# Reading the interface between a minibinder and a Rieske domain

The surface this binder covers on its target, a Rieske domain-containing protein, is a patch of strands and loops where leucines, prolines and a tyrosine lie among polar side chains and exposed backbone. The 73-residue minibinder lays its second and third helices across it.

Target sequence: MTWLDICALDDINLLGSRIVAGPKGDIAIFRTSDDEVFALDDRCPHKGGPLSQGLIYGKRVACPLHNWQIELESGEAVAPDVGCAHRHDVKVENGRVLLALKSMAACA

Starting binder sequence: SEPALLRRAREGSEAAVRRALARGESSYALLRAMQPVKQALIDSARRAGLDYDEVMEEYVKIHEEAMAIHKNN

Predicted complex (target, then binder):
Amino acid sequence: MTWLDICALDDINLLGSRIVAGPKGDIAIFRTSDDEVFALDDRCPHKGGPLSQGLIYGKRVACPLHNWQIELESGEAVAPDVGCAHRHDVKVENGRVLLALKSMAACA
Amino acid sequence: SEPALLRRAREGSEAAVRRALARGESSYALLRAMQPVKQALIDSARRAGLDYDEVMEEYVKIHEEAMAIHKNN
Repeated sequence: MTWLDICALDDINLLGSRIVAGPKGDIAIFRTSDDEVFALDDRCPHKGGPLSQGLIYGKRVACPLHNWQIELESGEAVAPDVGCAHRHDVKVENGRVLLALKSMAACA
Repeated sequence: SEPALLRRAREGSEAAVRRALARGESSYALLRAMQPVKQALIDSARRAGLDYDEVMEEYVKIHEEAMAIHKNN
């Protein structure tokens, strides 16, 4: 598995995100209040809203257009909504955010 | 205090919506205009030592109201 060095963790605002161009579209990397990172396709499963501009709290992001809530760990929509944003493997090592180019997330 | 910070965020979001409606701007342009409101709230919560997740969970409601006003006008 190849890890791409994206940025410093502190280049991502607290409760914010960073967009990375991926082979199948933009990928959003989210930073939670406890400095964990998560990566999803930057596309809400509802109608494609930009999750990178969403509102992060706990381990969720609320899509800014229609307020679907997406679990950051899995990419799955919170019930009663159904759908998922494709998840990518991401980690923090030595203050650097690393994204796996060929990771396959569990959602569908 | 958390209520005061959320009141300021609501005022900021309402101003952004009014400006977007007056200019005929899209929902995406409104989202971009609202990012500074969100950032200011997070920064203020940090300075006040407040629970970021609790503050943001309440702000989700304010954001949803703003987007609904824009959509319905």

All structures and binding effects described here are computed, and none has been measured. Each variant is compared with the baseline, meaning the best design so far.

## M67L

Binder M67, on helix 3, only grazes target P64 and L65. What is your call on M67L: keep, cut or indifferent? Cut; predicted binding is far worse.

Leucine rests against both residues, but binder V60 loses contact with target A62. The branched side chain may nudge the helix out of place.

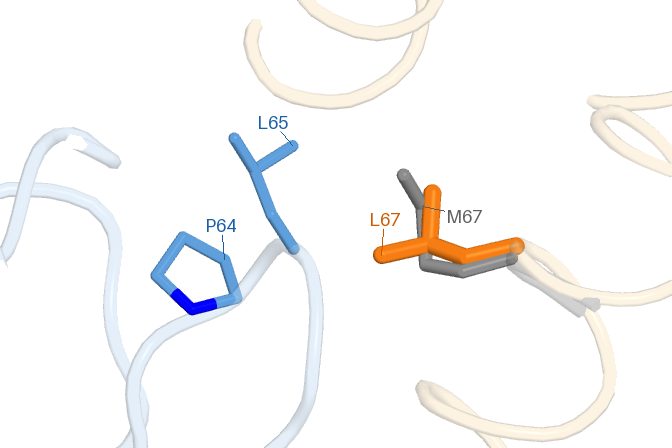
M67L beside target P64 and L65, with the old side chain gray, the new one orange and target residues blue. The close-ups each come from a single predicted structure, whose polar contacts are dashed; the text counts only contacts that most of the models share.

## D53W

Binder D53, on helix 3, lies against target Y57 and hydrogen-bonds to target S33 and the G58 backbone. True or false: D53W boosts affinity? False; predicted affinity falls sharply.

The variant cannot be placed reliably on the target. Tryptophan is probably too bulky for this small polar site.

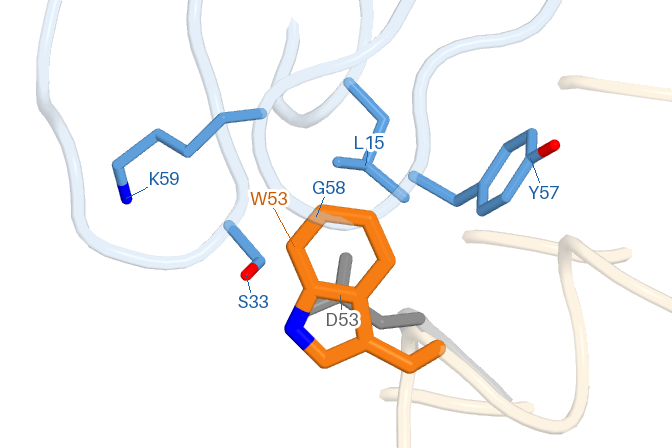
D53W laid onto the baseline's pose, with target L15, S33, Y57, G58 and K59.

## E57K

Binder E57, on helix 3, leans on target Y57. Following E57K, how does the binder compare with the baseline? It is predicted to bind better, and E57K is carried forward.

Lysine leans on the same tyrosine, so the contacts do not explain the gain. Removing a negative charge may help.

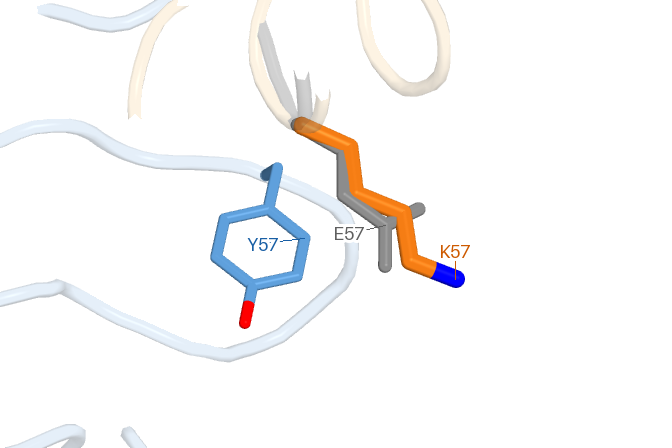
E57K beside target Y57.

## V60G

Binder V60, on helix 3, nestles among target L55, Y57 and A62. In your opinion, does V60G push affinity up or down? Down, and steeply, in the prediction.

Glycine merely brushes L55, and binder Q39 settling against target N13 does not compensate. Removing valine likely leaves a hydrophobic hollow and loosens the helix.

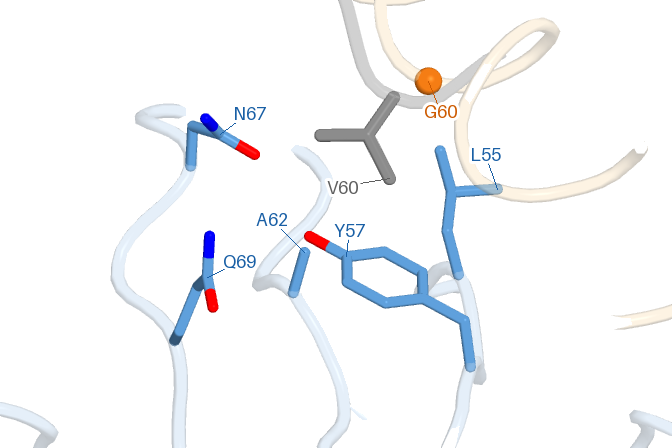
V60G with target L55, Y57, A62, N67 and Q69.

## D53T

Binder D53 still links target S33, Y57 and G58. Does D53T sacrifice binding strength? Yes, a great deal of predicted strength is lost.

Threonine makes neither hydrogen bond and scarcely reaches Y57 and G58. Binder Q35 and V60 also lose their packing against target Q53 and A62, respectively. Polarity alone seems insufficient without aspartate's shape.

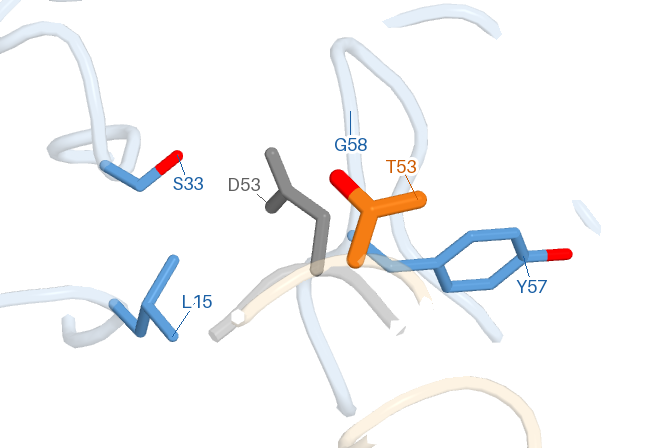
D53T with target L15, S33, Y57 and G58.

## Y59K

Binder Y59, on helix 3, sits against target L55. Does Y59K strengthen or weaken the complex? It greatly weakens the modelled complex.

No dependable binding arrangement emerges. A charged, flexible lysine presumably covers the leucine less well than an aromatic ring does.

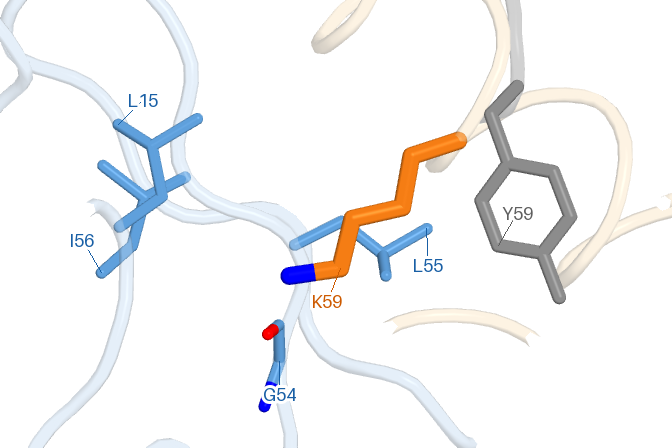
Y59K laid onto the baseline's pose, with target L15, G54, L55 and I56.

## H63N

Binder H63, on helix 3, contacts target L55 and P64. Would you keep H63N, cut it or be indifferent? Cut it; computed binding is much poorer.

Asparagine retains L55 and hydrogen-bonds to the P64 backbone, but no longer packs against that proline. The bond apparently cannot replace the fit of the histidine ring.

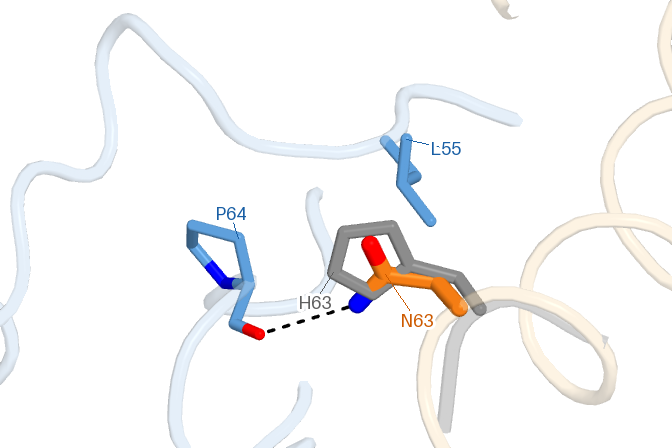
H63N beside target L55 and P64.

## D53T and M67R

Binder D53 bonds to target S33 and G58 and touches Y57, while binder M67 skims target P64 and L65. True or false: D53T with M67R raises affinity? False; expected affinity drops a long way.

The binder's placement is too uncertain to read contacts from. D53T was very costly alone and could account for this, leaving arginine's effect unknown.

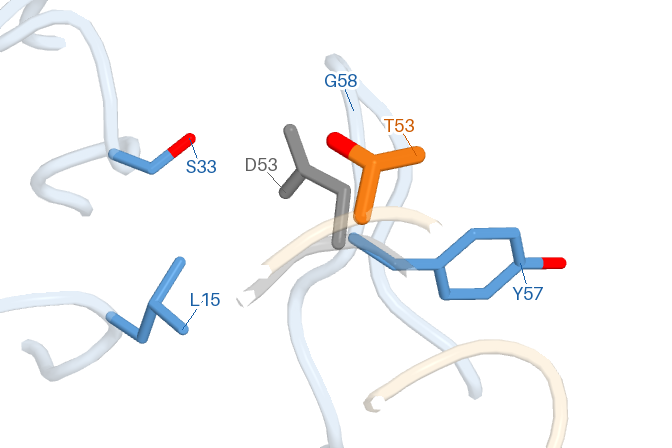
D53T, from the double variant, with target L15, S33, Y57 and G58.

## E64A and K71E

On helix 3, binder E64 touches and hydrogen-bonds to target N67, while binder K71 has no lasting target contact. After E64A and K71E, how does the binder compare with the baseline? It binds better in the prediction, and both mutations join the baseline.

Alanine stays against N67 without the hydrogen bond, and the new glutamate just reaches target H66. Alanine's preference for helices or the rearranged charges could help, but neither mutation can be credited alone.

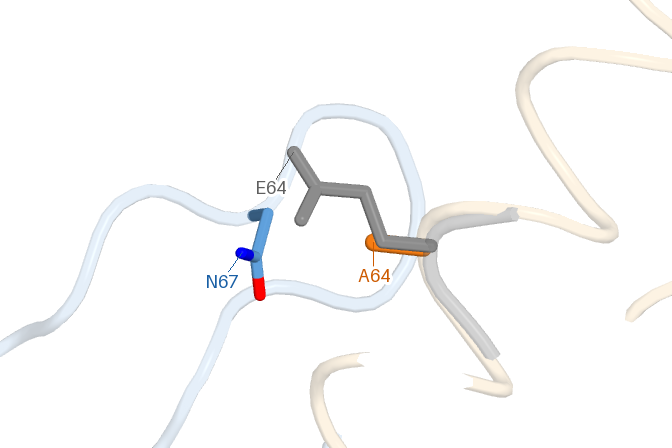
E64A beside target N67.

## K57Q

Binder K57 lies along target Y57. Which way do you think K57Q moves affinity? Neither way, it seems; predicted binding is about the same, and lysine stays.

Glutamine keeps the tyrosine contact. This suggests that the earlier gain owed more to losing glutamate than to adding a positive charge.

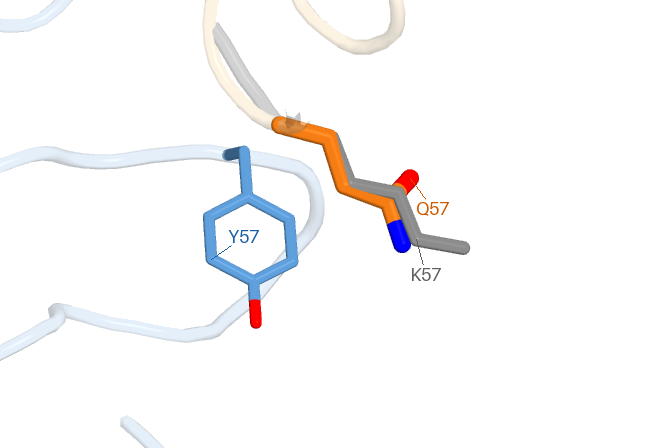
K57Q beside target Y57.

## M56G

Binder M56, on helix 3, presses on target L55. Does M56G give up binding strength? Yes, and the computed loss is large.

Glycine has no consistent contact with the target. The mutation probably uncovers part of L55 and makes the helix less stable.

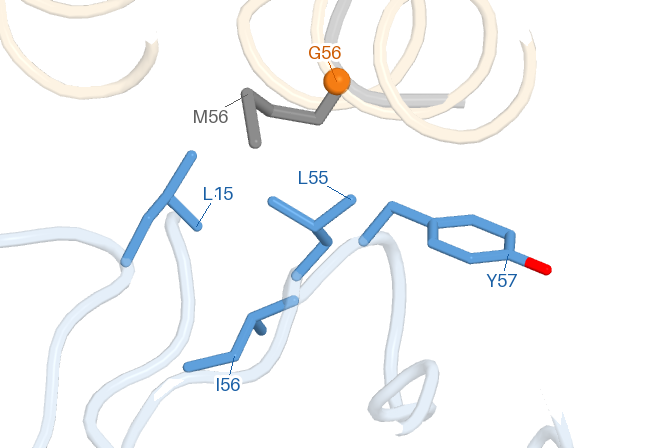
M56G with target L15, L55, I56 and Y57.

## H63Q

Binder H63 spans target L55 and P64. Is the complex stronger or weaker with H63Q? It is predicted to be weaker.

Glutamine holds only L55. On helix 2, binder L31 loses target P50, and binder Q35 and K38 lose their backbone hydrogen bonds to target Q53 and G54. Both replacements for histidine give up packing against P64, so the ring may help seat the binder.

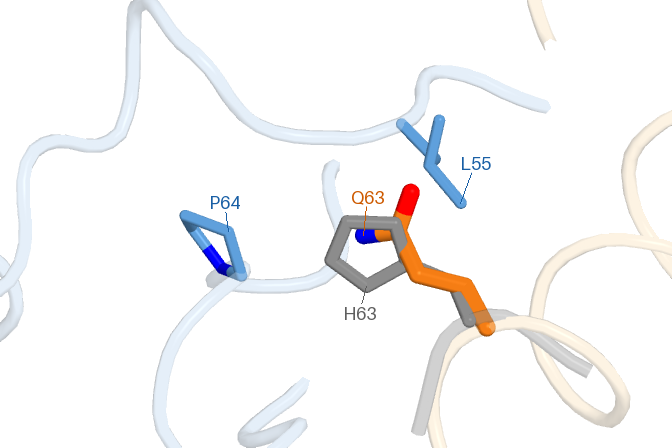
H63Q beside target L55 and P64.

## L31I

Binder L31, on helix 2, meets target loop residues P50, P64 and L65. Your call on L31I: keep, cut or indifferent? Keep; predicted binding improves, and this becomes the baseline.

Isoleucine preserves those contacts and adds target Q53. Branching closer to the backbone seems to suit the space between these loops.

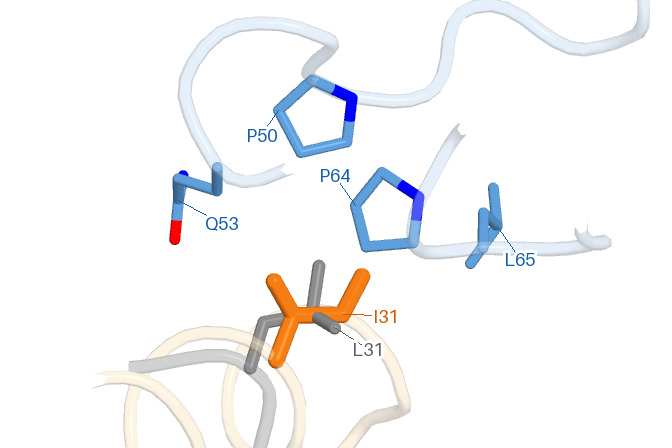
L31I with target P50, Q53, P64 and L65.

## I31V

Binder I31 now touches target P50, Q53, P64 and L65. True or false: I31V increases affinity? False; modelled affinity stays about level, and isoleucine remains.

The shorter valine keeps Q53 and P64 but lets go of P50 and L65. It branches as isoleucine does, so shape may matter more than reach here.

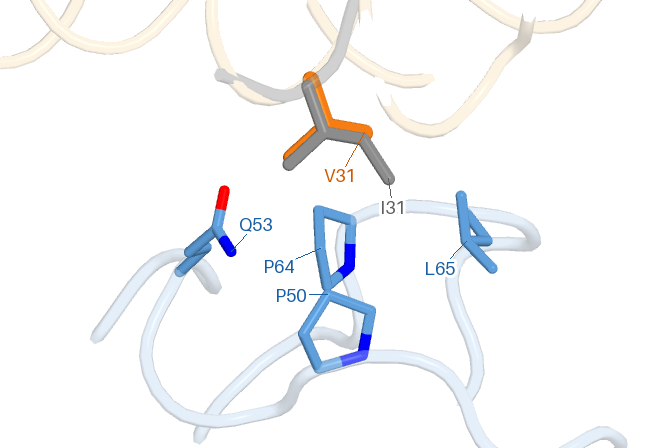
I31V with target P50, Q53, P64 and L65.

## D53N and A64G

Binder D53 engages target S33, Y57 and G58, and binder A64 rests on target N67. With D53N and A64G, how does binding compare with the baseline? It is predicted to be comparable, and neither mutation is adopted.

Asparagine preserves both hydrogen bonds and the Y57 contact. Glycine hardly meets N67, and binder Y52 loses target S33. Geometry may matter more than charge at binder position 53, although the paired mutations could mask each other's effects.

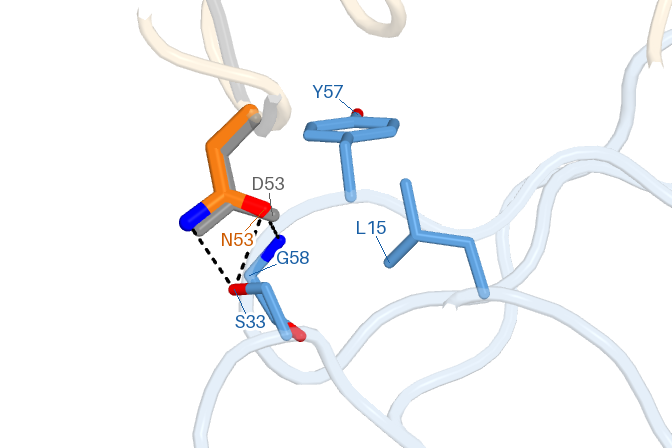
D53N with target L15, S33, Y57 and G58.

## M67V

In the current baseline, binder M67 sits against target L65. Would you say M67V sends affinity up or down? Neither, by the prediction, so methionine stays.

Valine keeps the L65 contact, which may be enough. The contacts at this position do not explain why leucine fared so much worse, though it was tried in a different baseline.

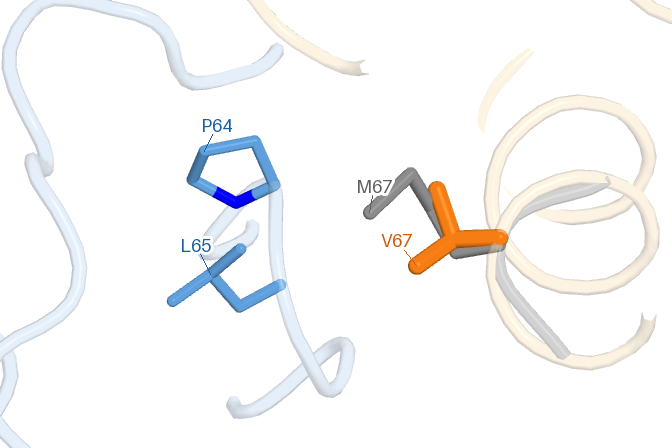
M67V beside target P64 and L65.

## The resulting design

The best design overall is the L31I variant, which also carries E57K, E64A and K71E. It is predicted to bind far better than the start, and its interface is modelled with confidence.

Final binder sequence: SEPALLRRAREGSEAAVRRALARGESSYALIRAMQPVKQALIDSARRAGLDYDEVMKEYVKIHAEAMAIHENN

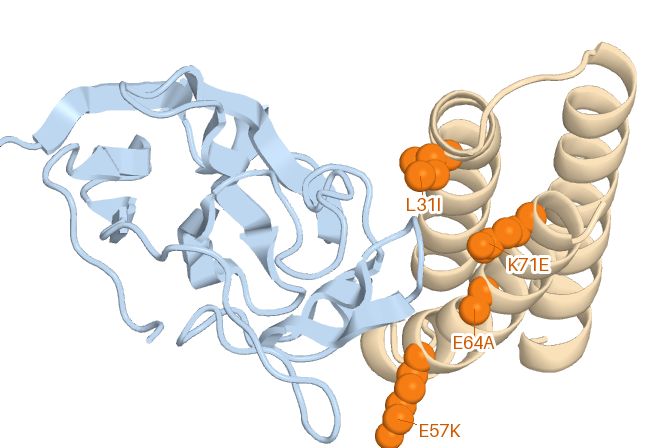
The whole final complex, with the target pale blue, the binder pale orange and side chains that differ from the start as orange spheres.

## What this target wants from a binder

The predictions favor hydrophobic cover around target L55, supplied by binder M56, Y59 and V60, with a histidine at binder position 63 bridging to target P64. At binder position 53, they favor a compact side chain that hydrogen-bonds to target S33 and the G58 backbone: aspartate, or apparently asparagine.

On helix 2, isoleucine or valine at position 31 suits the target's loops. Binder Y28, I42 and Y52 add packing, and Q35 and K38 bond to the target backbone, though none of these was varied. Beside target Y57, lysine or glutamine is preferred to glutamate at binder position 57. Binder A64 and E71 are favored as a pair, and position 67 accepts methionine or valine.

In the binder, the predictions argue against glycine at 56 or 60, lysine at 59, tryptophan or threonine at 53, asparagine or glutamine at 63 and, at least in the starting design, leucine at 67.